Scientist: The target is a DUF1492 domain-containing protein from Bacillota.

Target sequence: MSPKAFLNRAFYINQRINSKVEQIASLNALANKVTTTYSQAPASGSHNNHKMEDIIIKIVAMEEDINSDIDELLDIKAEIIGAINAVENEEHRTILEKRYLSLESWEDIAADMNYGVRNVFILHGKALKSFVKAMESLQ

Starting minibinder: MKKFRKRLDEILKAMKEAGFRPRFIKLIGKLLKNFMETHPGDPEAEELMERILKILEEYIERRRRRQ

This is the structural model for those sequences.
């Protein structure tokens, strides 16, 4: 696994979590629509009962998946923290932490560190080289 | 429907103790309380509520076993 792929694992799990949170919001909106339709046509409740039940099952299952993903994210962040701590240069550690643990945008990193975005990209390239060297030393 | 309100409150408390996300607990609680308030005395709605609360109780139990 490449050093950059190793560092990006937290980002991809976080994106997966965000997608599921958005899907729960959509399912909740659908459940509220089913609630309204249920009131308007009580004689058809058996059909709406099945639909509402199915929506709730999907919401709860997705919430369980989110909780599992959060546990995985915490484990991966602990691995990334340990690896970044092997980097000797403090400024290199800072940019790696901001990018790969805090998941900050490049613009936010630039603002936080008082750099231009171009300088952030240059520093990040140097930080990745330091990270690779540190990882080779731990083998 | 009022009989289900106490059971739902107990379920929401159990979810908190089992480590479910606070935003999820609020979302599901608001949804089911709104359903109860809009369907007082409807026998089919009460049957649905019984099944939903059982589903939630099963998921709480599964989460507790994994801890």

Colleague: All structures and binding effects here are model predictions, so experiments might show something different.

Scientist: The first candidate is Tyr59Asn, in the binder's third helix, where the tyrosine rests against the target's Val60 and Glu64. What happens?

Colleague: It ranks worse than the starting design, which stays. Asparagine touches Val60 but no longer Glu64. A polar amide is probably a poor partner for the hydrophobic valine.

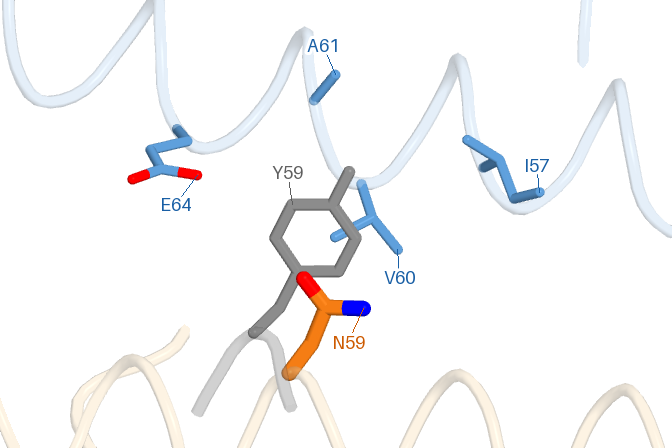
Tyr59Asn near the target's Val60 and Glu64, with the old side chain gray, the new one orange and target residues blue. Dashes in these pictures mark polar contacts in a single prediction; the text goes by what most predictions agree on, which may be fewer bonds.

Scientist: What about Leu31Phe in the second helix? That leucine packs against the target's Ala31, Asn32 and Met52.

Colleague: Predicted binding is greatly reduced, and the mutation is dropped. Phenylalanine keeps those neighbors and adds the target's Ile56, while the binder's His39 loses contact with the target's Thr35. The large, rigid ring may crowd the site and shift the helix.

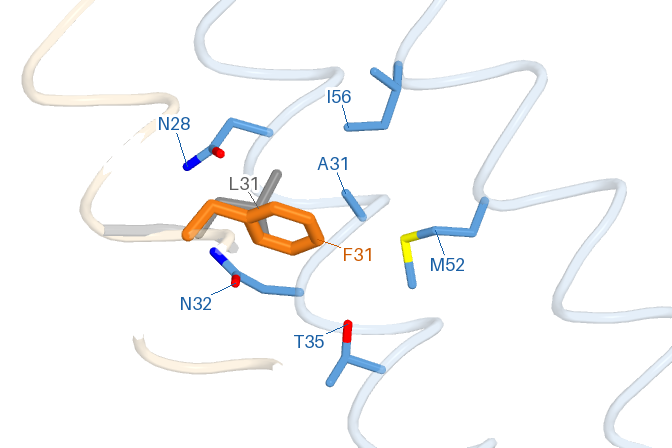
Leu31Phe among the target's Ala31, Asn32, Met52 and Ile56.

Scientist: Suppose Phe24Leu and Phe35Arg come together in that helix. Phe24 lies on the target's Ile59 and Glu63, and Phe35 on its Thr35 and Tyr38.

Colleague: The pair falls far behind the starting design in the prediction, so both phenylalanines stay. The binder cannot be placed on the target with any confidence. Losing aromatic packing at both sites is a plausible cause, but neither mutation can be blamed individually.

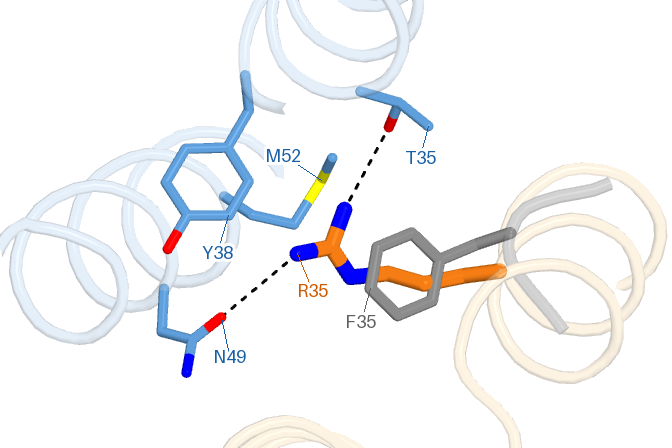
Phe35Arg beside the target's Thr35, Tyr38 and Met52.

Scientist: How does Tyr59Phe fare? It removes only the hydroxyl from the ring lying against the target's Val60 and Glu64.

Colleague: Predicted binding is improved, making this the best design so far. The ring keeps both contacts and also reaches the target's Glu63. Taken with the asparagine result, this suggests that a nonpolar side chain suits the surface around Val60.

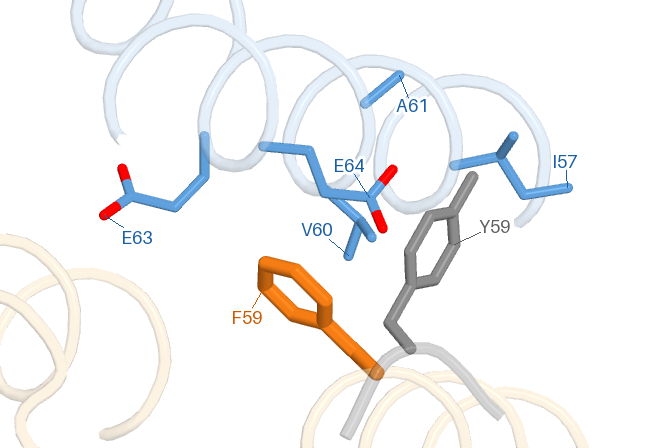
Tyr59Phe alongside the target's Val60, Glu63 and Glu64.

Scientist: Then come Leu48Asp and Ile52Val, both in the third helix. Leu48 touches the target's Tyr38, Asn49, Met52 and Glu53, and Ile52 touches its Ile56.

Colleague: Computed binding goes up, and both mutations join Phe59 in the best design so far. Asp48 hydrogen-bonds to the target's Tyr38 and to the backbone of its Lys51, Met52 and Glu53. Val52 packs against the target's Met52, Glu53 and Ile56, and the binder's Glu44 and Glu47 gain contacts with the target's Asn49.

Aspartate is well suited to accepting hydrogen bonds from exposed backbone amides at the start of a helix, as the target has here. That may outweigh repulsion from nearby Glu53, though the credit cannot be divided between the mutations.

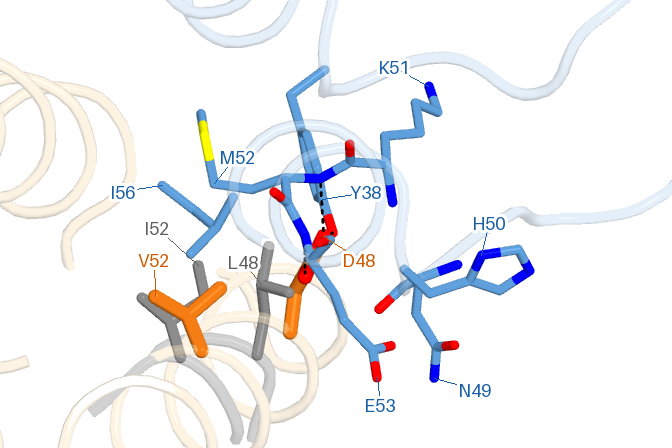
Leu48Asp and Ile52Val with the target's Tyr38, Lys51, Met52, Glu53 and Ile56.

Scientist: In the second helix, the binder's Thr38 touches the target's Thr35. What does Thr38Ile do?

Colleague: The predicted effect is negative, so threonine stays. Isoleucine touches the same target residue, and the contacts offer no explanation for the decline.

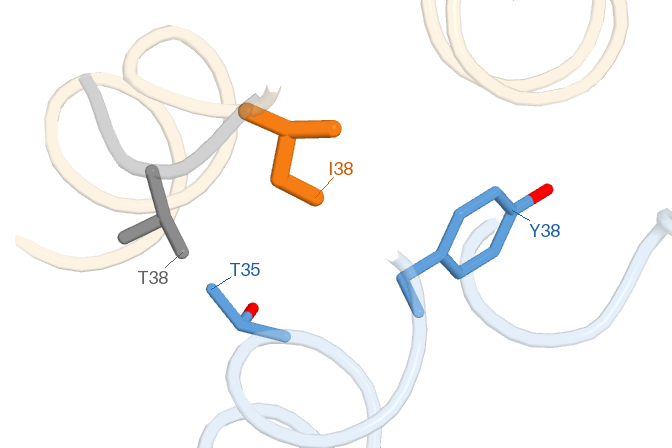
Thr38Ile near the target's Thr35 and Tyr38.

Scientist: And Ile55Val? This third-helix isoleucine sits against the target's Glu53 and Ile57.

Colleague: That candidate ranks worse and is set aside. Valine keeps both neighbors, but the binder's Arg51 loses a hydrogen bond to the target's Asn49. The shorter side chain may let the helix settle differently, although new contacts with the target's Ile56 complicate that reading.

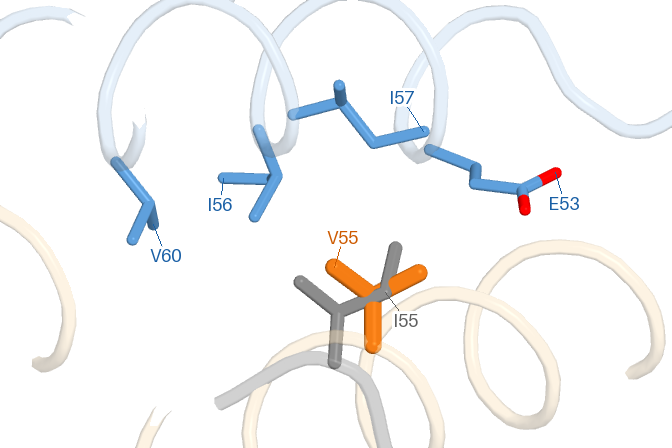
Ile55Val with the target's Glu53, Ile56 and Ile57.

Scientist: Phe59Ala removes the ring that lies across the target's Val60, Glu63 and Glu64. Where does it land?

Colleague: Predicted binding is essentially unchanged, and the best design so far keeps Phe59. Alanine only grazes Val60 and Glu64, so the ring's packing seems dispensable. Since tyrosine and asparagine both fare worse than phenylalanine, avoiding a polar group here may matter more than size.

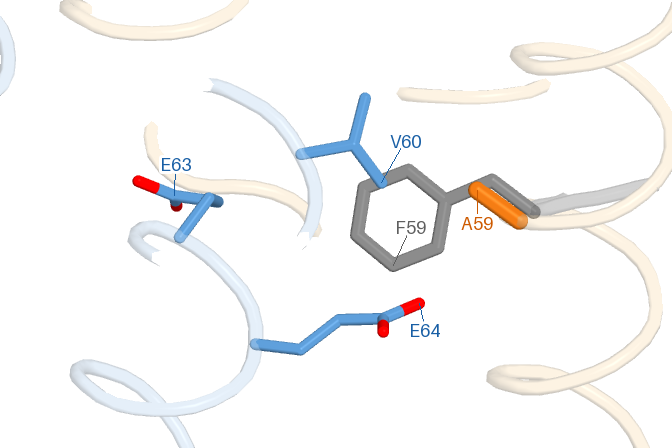
Phe59Ala opposite the target's Val60, Glu63 and Glu64.

Scientist: Toward the end of that helix, the binder's Arg62 forms a salt bridge with the target's Glu64. What follows from Arg62Glu?

Colleague: Computed binding goes down, and arginine is retained. Glutamate makes no lasting contact with the target. The likely reason is that an attraction is replaced by a negative charge facing an acidic patch.

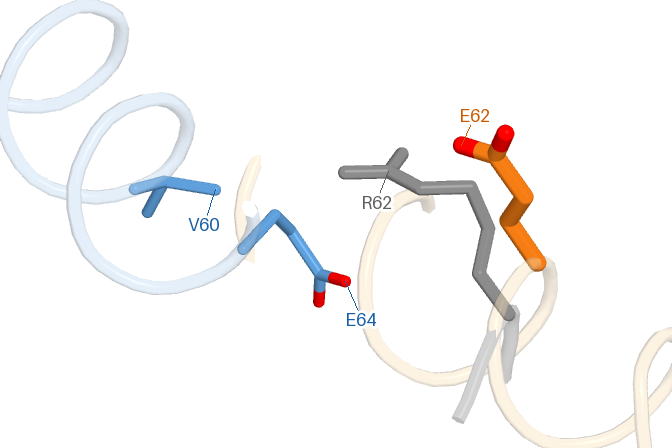
Arg62Glu near the target's Val60 and Glu64.

Scientist: Arg21, in a binder loop, makes a salt bridge with the target's Glu63 and leans on its Ile66. How about Arg21Leu?

Colleague: It ranks about level with the best design so far and is not adopted. The salt bridge disappears, but leucine packs against the target's Glu63, Ile66, Asn67 and Ile70, with a backbone hydrogen bond to Glu63. Hydrophobic packing and backbone bonding appear to compensate for the lost charge pair.

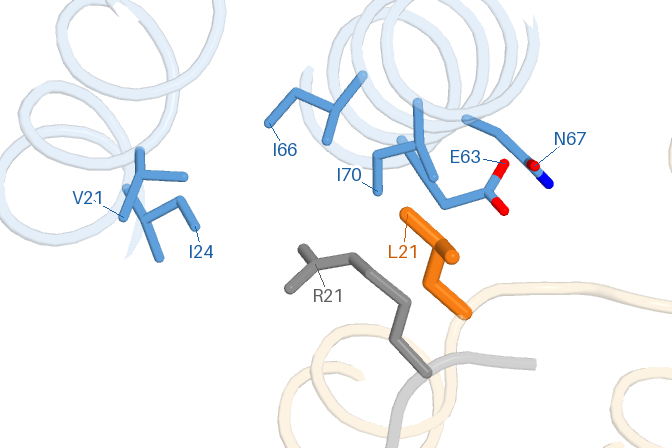
Leu21 replacing Arg21 among the target's Glu63, Ile66, Asn67 and Ile70.

Scientist: What of Asp48Pro? The aspartate bonds to the target's Tyr38 and to its backbone from Lys51 to Glu53.

Colleague: Predicted binding is reduced, so Asp48 stays. Proline touches only the target's Asn49, and its side chain cannot make those hydrogen bonds. This supports a role for the aspartate's network, although proline may also disturb the binder's helix.

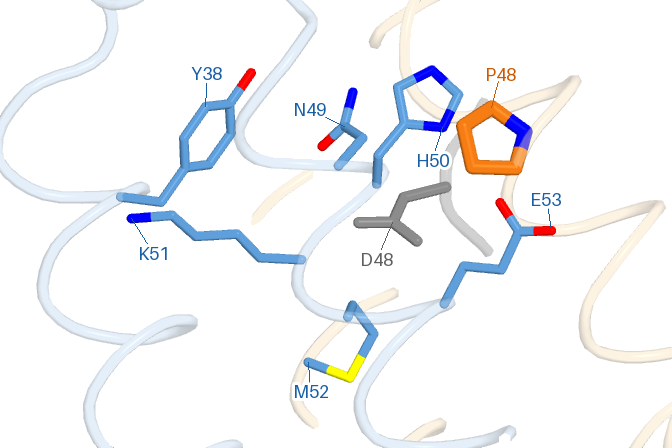
Asp48Pro with the target's Tyr38, Asn49, Lys51, Met52 and Glu53.

Scientist: Consider Leu31His. In the best design so far, the leucine packs only against the target's Ala31.

Colleague: The prediction shows no real change, and leucine is kept. Histidine still touches Ala31 and hydrogen-bonds to the target's Asn28 and Asn32. Its ring is smaller than phenylalanine's and can pair with those amides, which may be why it is tolerated.

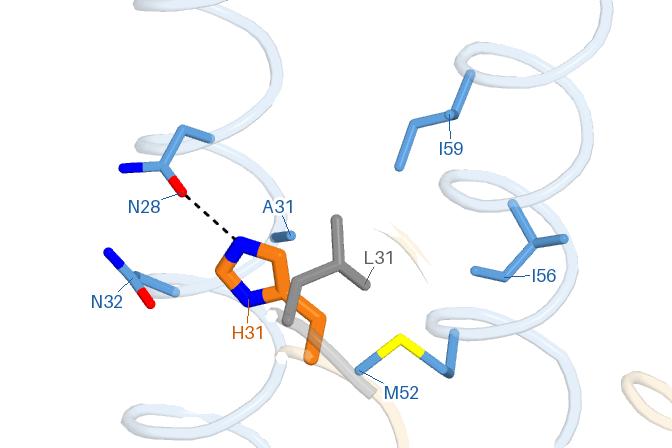
Leu31His beside the target's Asn28, Ala31 and Asn32.

Scientist: The binder's Leu56, in the third helix, only brushes the target's Ile56 and Val60. What does Leu56Met give?

Colleague: The two designs rank about the same, so nothing is carried forward. Methionine makes equally faint contact, and exchanging hydrophobic side chains at such a peripheral position probably matters little.

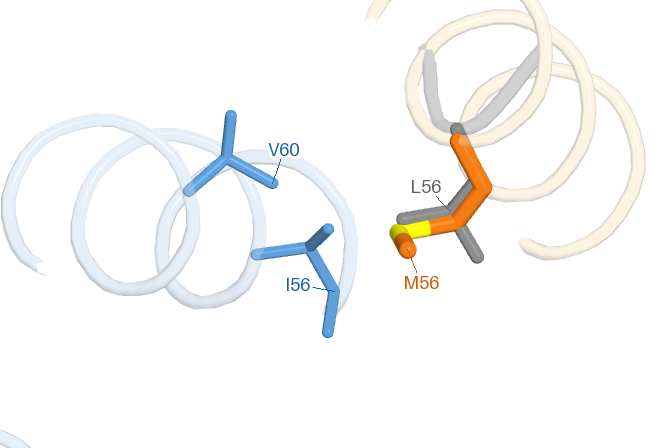
Leu56Met near the target's Ile56 and Val60.

Scientist: What if Ile55Val and Phe59Ala are combined? Ile55 meets the target's Glu53 and Ile57, and Phe59 its Val60, Glu63 and Glu64.

Colleague: Computed binding holds roughly steady, and the best design so far stands. Val55 touches only Ile57, and Ala59 makes little contact, while the binder's Phe24 picks up the target's Val60. Trimming both positions may allow some repacking. Valine's cost therefore seems to depend on its surroundings.

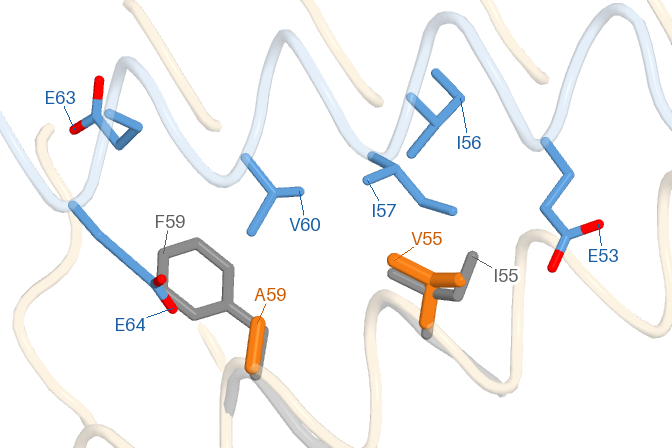
Ile55Val and Phe59Ala facing the target's Glu53, Ile57, Val60 and Glu64.

Scientist: Asp42, in the loop before the binder's third helix, skims the target's Tyr38 and Ser39. How does Asp42Tyr compare?

Colleague: It comes out behind in the prediction and is discarded. The new ring packs against Tyr38, but the binder's Ala45 loses its own contact with that residue. The tyrosine may be displacing useful packing.

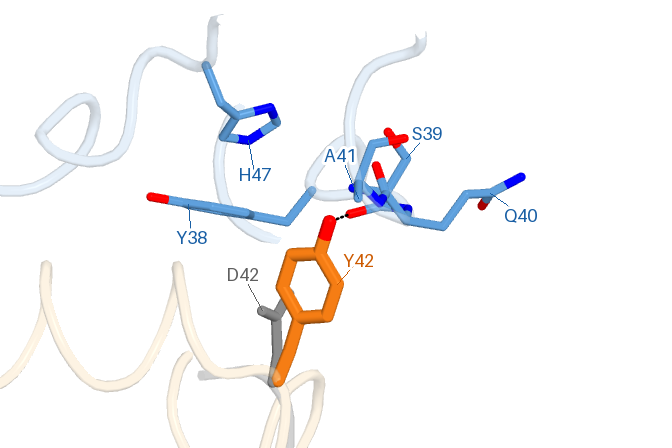
Asp42Tyr beside the target's Tyr38 and Ser39.

Scientist: Early in the third helix, Glu44 hydrogen-bonds to the target's His47, has a backbone hydrogen bond with its Tyr38, and touches its Asn49. What about Glu44Gln?

Colleague: The predicted effect is negative, and glutamate remains. Glutamine keeps the bond to Tyr38 but loses His47 and Asn49, and the binder's Glu47 and Asp48 also let go of Asn49. Since the shape hardly changes, the carboxylate probably helps hold this polar network together.

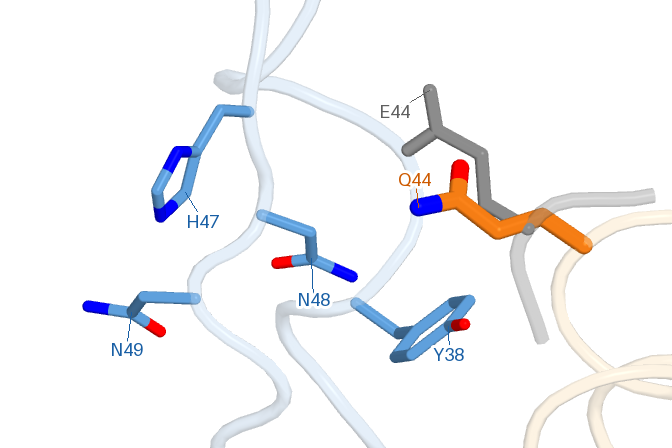
Glu44Gln with the target's Tyr38, His47 and Asn49.

Scientist: In the same helix, Arg51 forms a salt bridge with the target's Glu53 and hydrogen-bonds to the side chain and backbone of its Asn49. What happens with Arg51Lys?

Colleague: Predicted binding is reduced, so arginine stays. Lysine merely rests against Glu53, without the salt bridge or hydrogen bonds. Positive charge alone seems insufficient: arginine's broad guanidinium group can engage both partners at once.

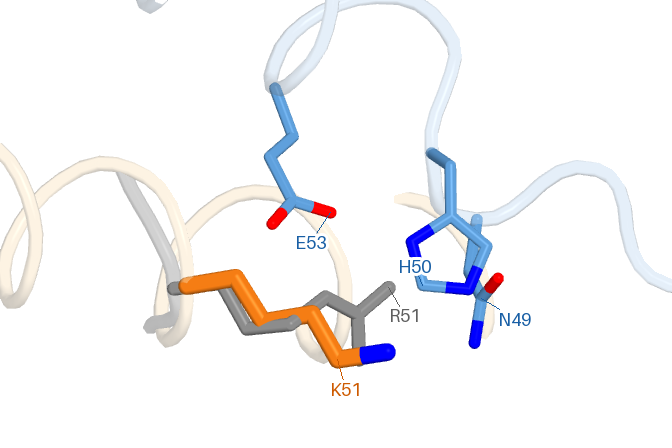
Arg51Lys near the target's Asn49 and Glu53.

Scientist: And Leu31Tyr together with Arg51Asn? The leucine sits on the target's Ala31, and the arginine links its Asn49 and Glu53.

Colleague: This candidate ranks far worse and is not kept. No reliable binding arrangement emerges. Tyrosine may crowd position 31 as phenylalanine seems to, and asparagine lacks arginine's reach and charge, but their separate effects are unknown.

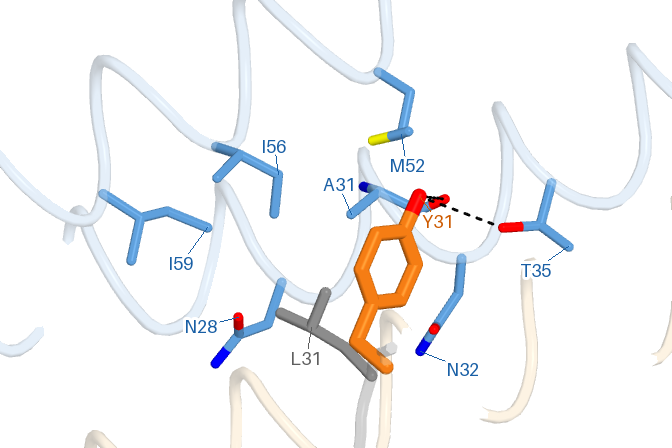
Leu31Tyr among the target's Asn28, Ala31, Asn32 and Met52.

Scientist: Which design is best overall?

Colleague: The one carrying Leu48Asp, Ile52Val and Tyr59Phe. It ranks far better than the starting design, and its interface is predicted with confidence.

Final sequence: MKKFRKRLDEILKAMKEAGFRPRFIKLIGKLLKNFMETHPGDPEAEEDMERVLKILEEFIERRRRRQ

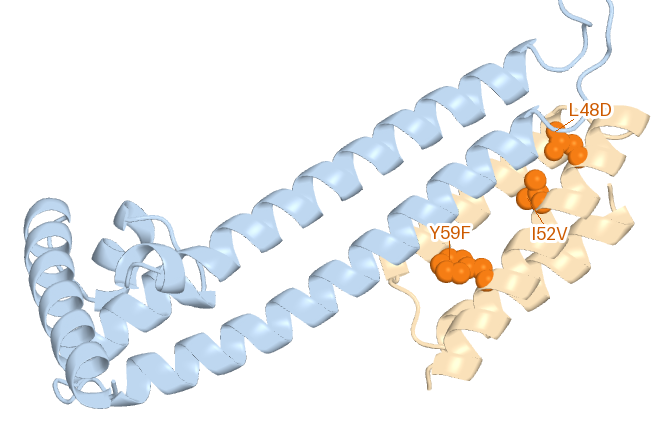
The whole final complex, with the target pale blue, the binder pale orange and side chains that differ from the start as orange spheres.

Scientist: So what does this target want from a binder?

Colleague: The predictions favor a precise polar network beside hydrophobic packing. The binder's Glu44, Asp48 and Arg51 engage the target's Tyr38 and its stretch from His47 to Glu53. Carboxylates suit binder positions 44 and 48, and arginine suits 51, where even lysine falls short. Arginine at 62 complements the target's Glu64.

For packing, they favor keeping the binder's Phe24 and Phe35, though these are changed only as a pair, along with Val52 in the company of Asp48, and Ile55 when Phe59 is present. Binder position 59 does best with a nonpolar side chain, large or small. Position 31 accepts leucine or histidine, and position 21 arginine or leucine.

They disfavor large aromatic rings at binder positions 31 and 42, isoleucine at 38, proline at 48, polar groups at 59 and a negative charge at 62. Added contacts do not by themselves improve predicted binding, particularly when existing ones are lost in exchange.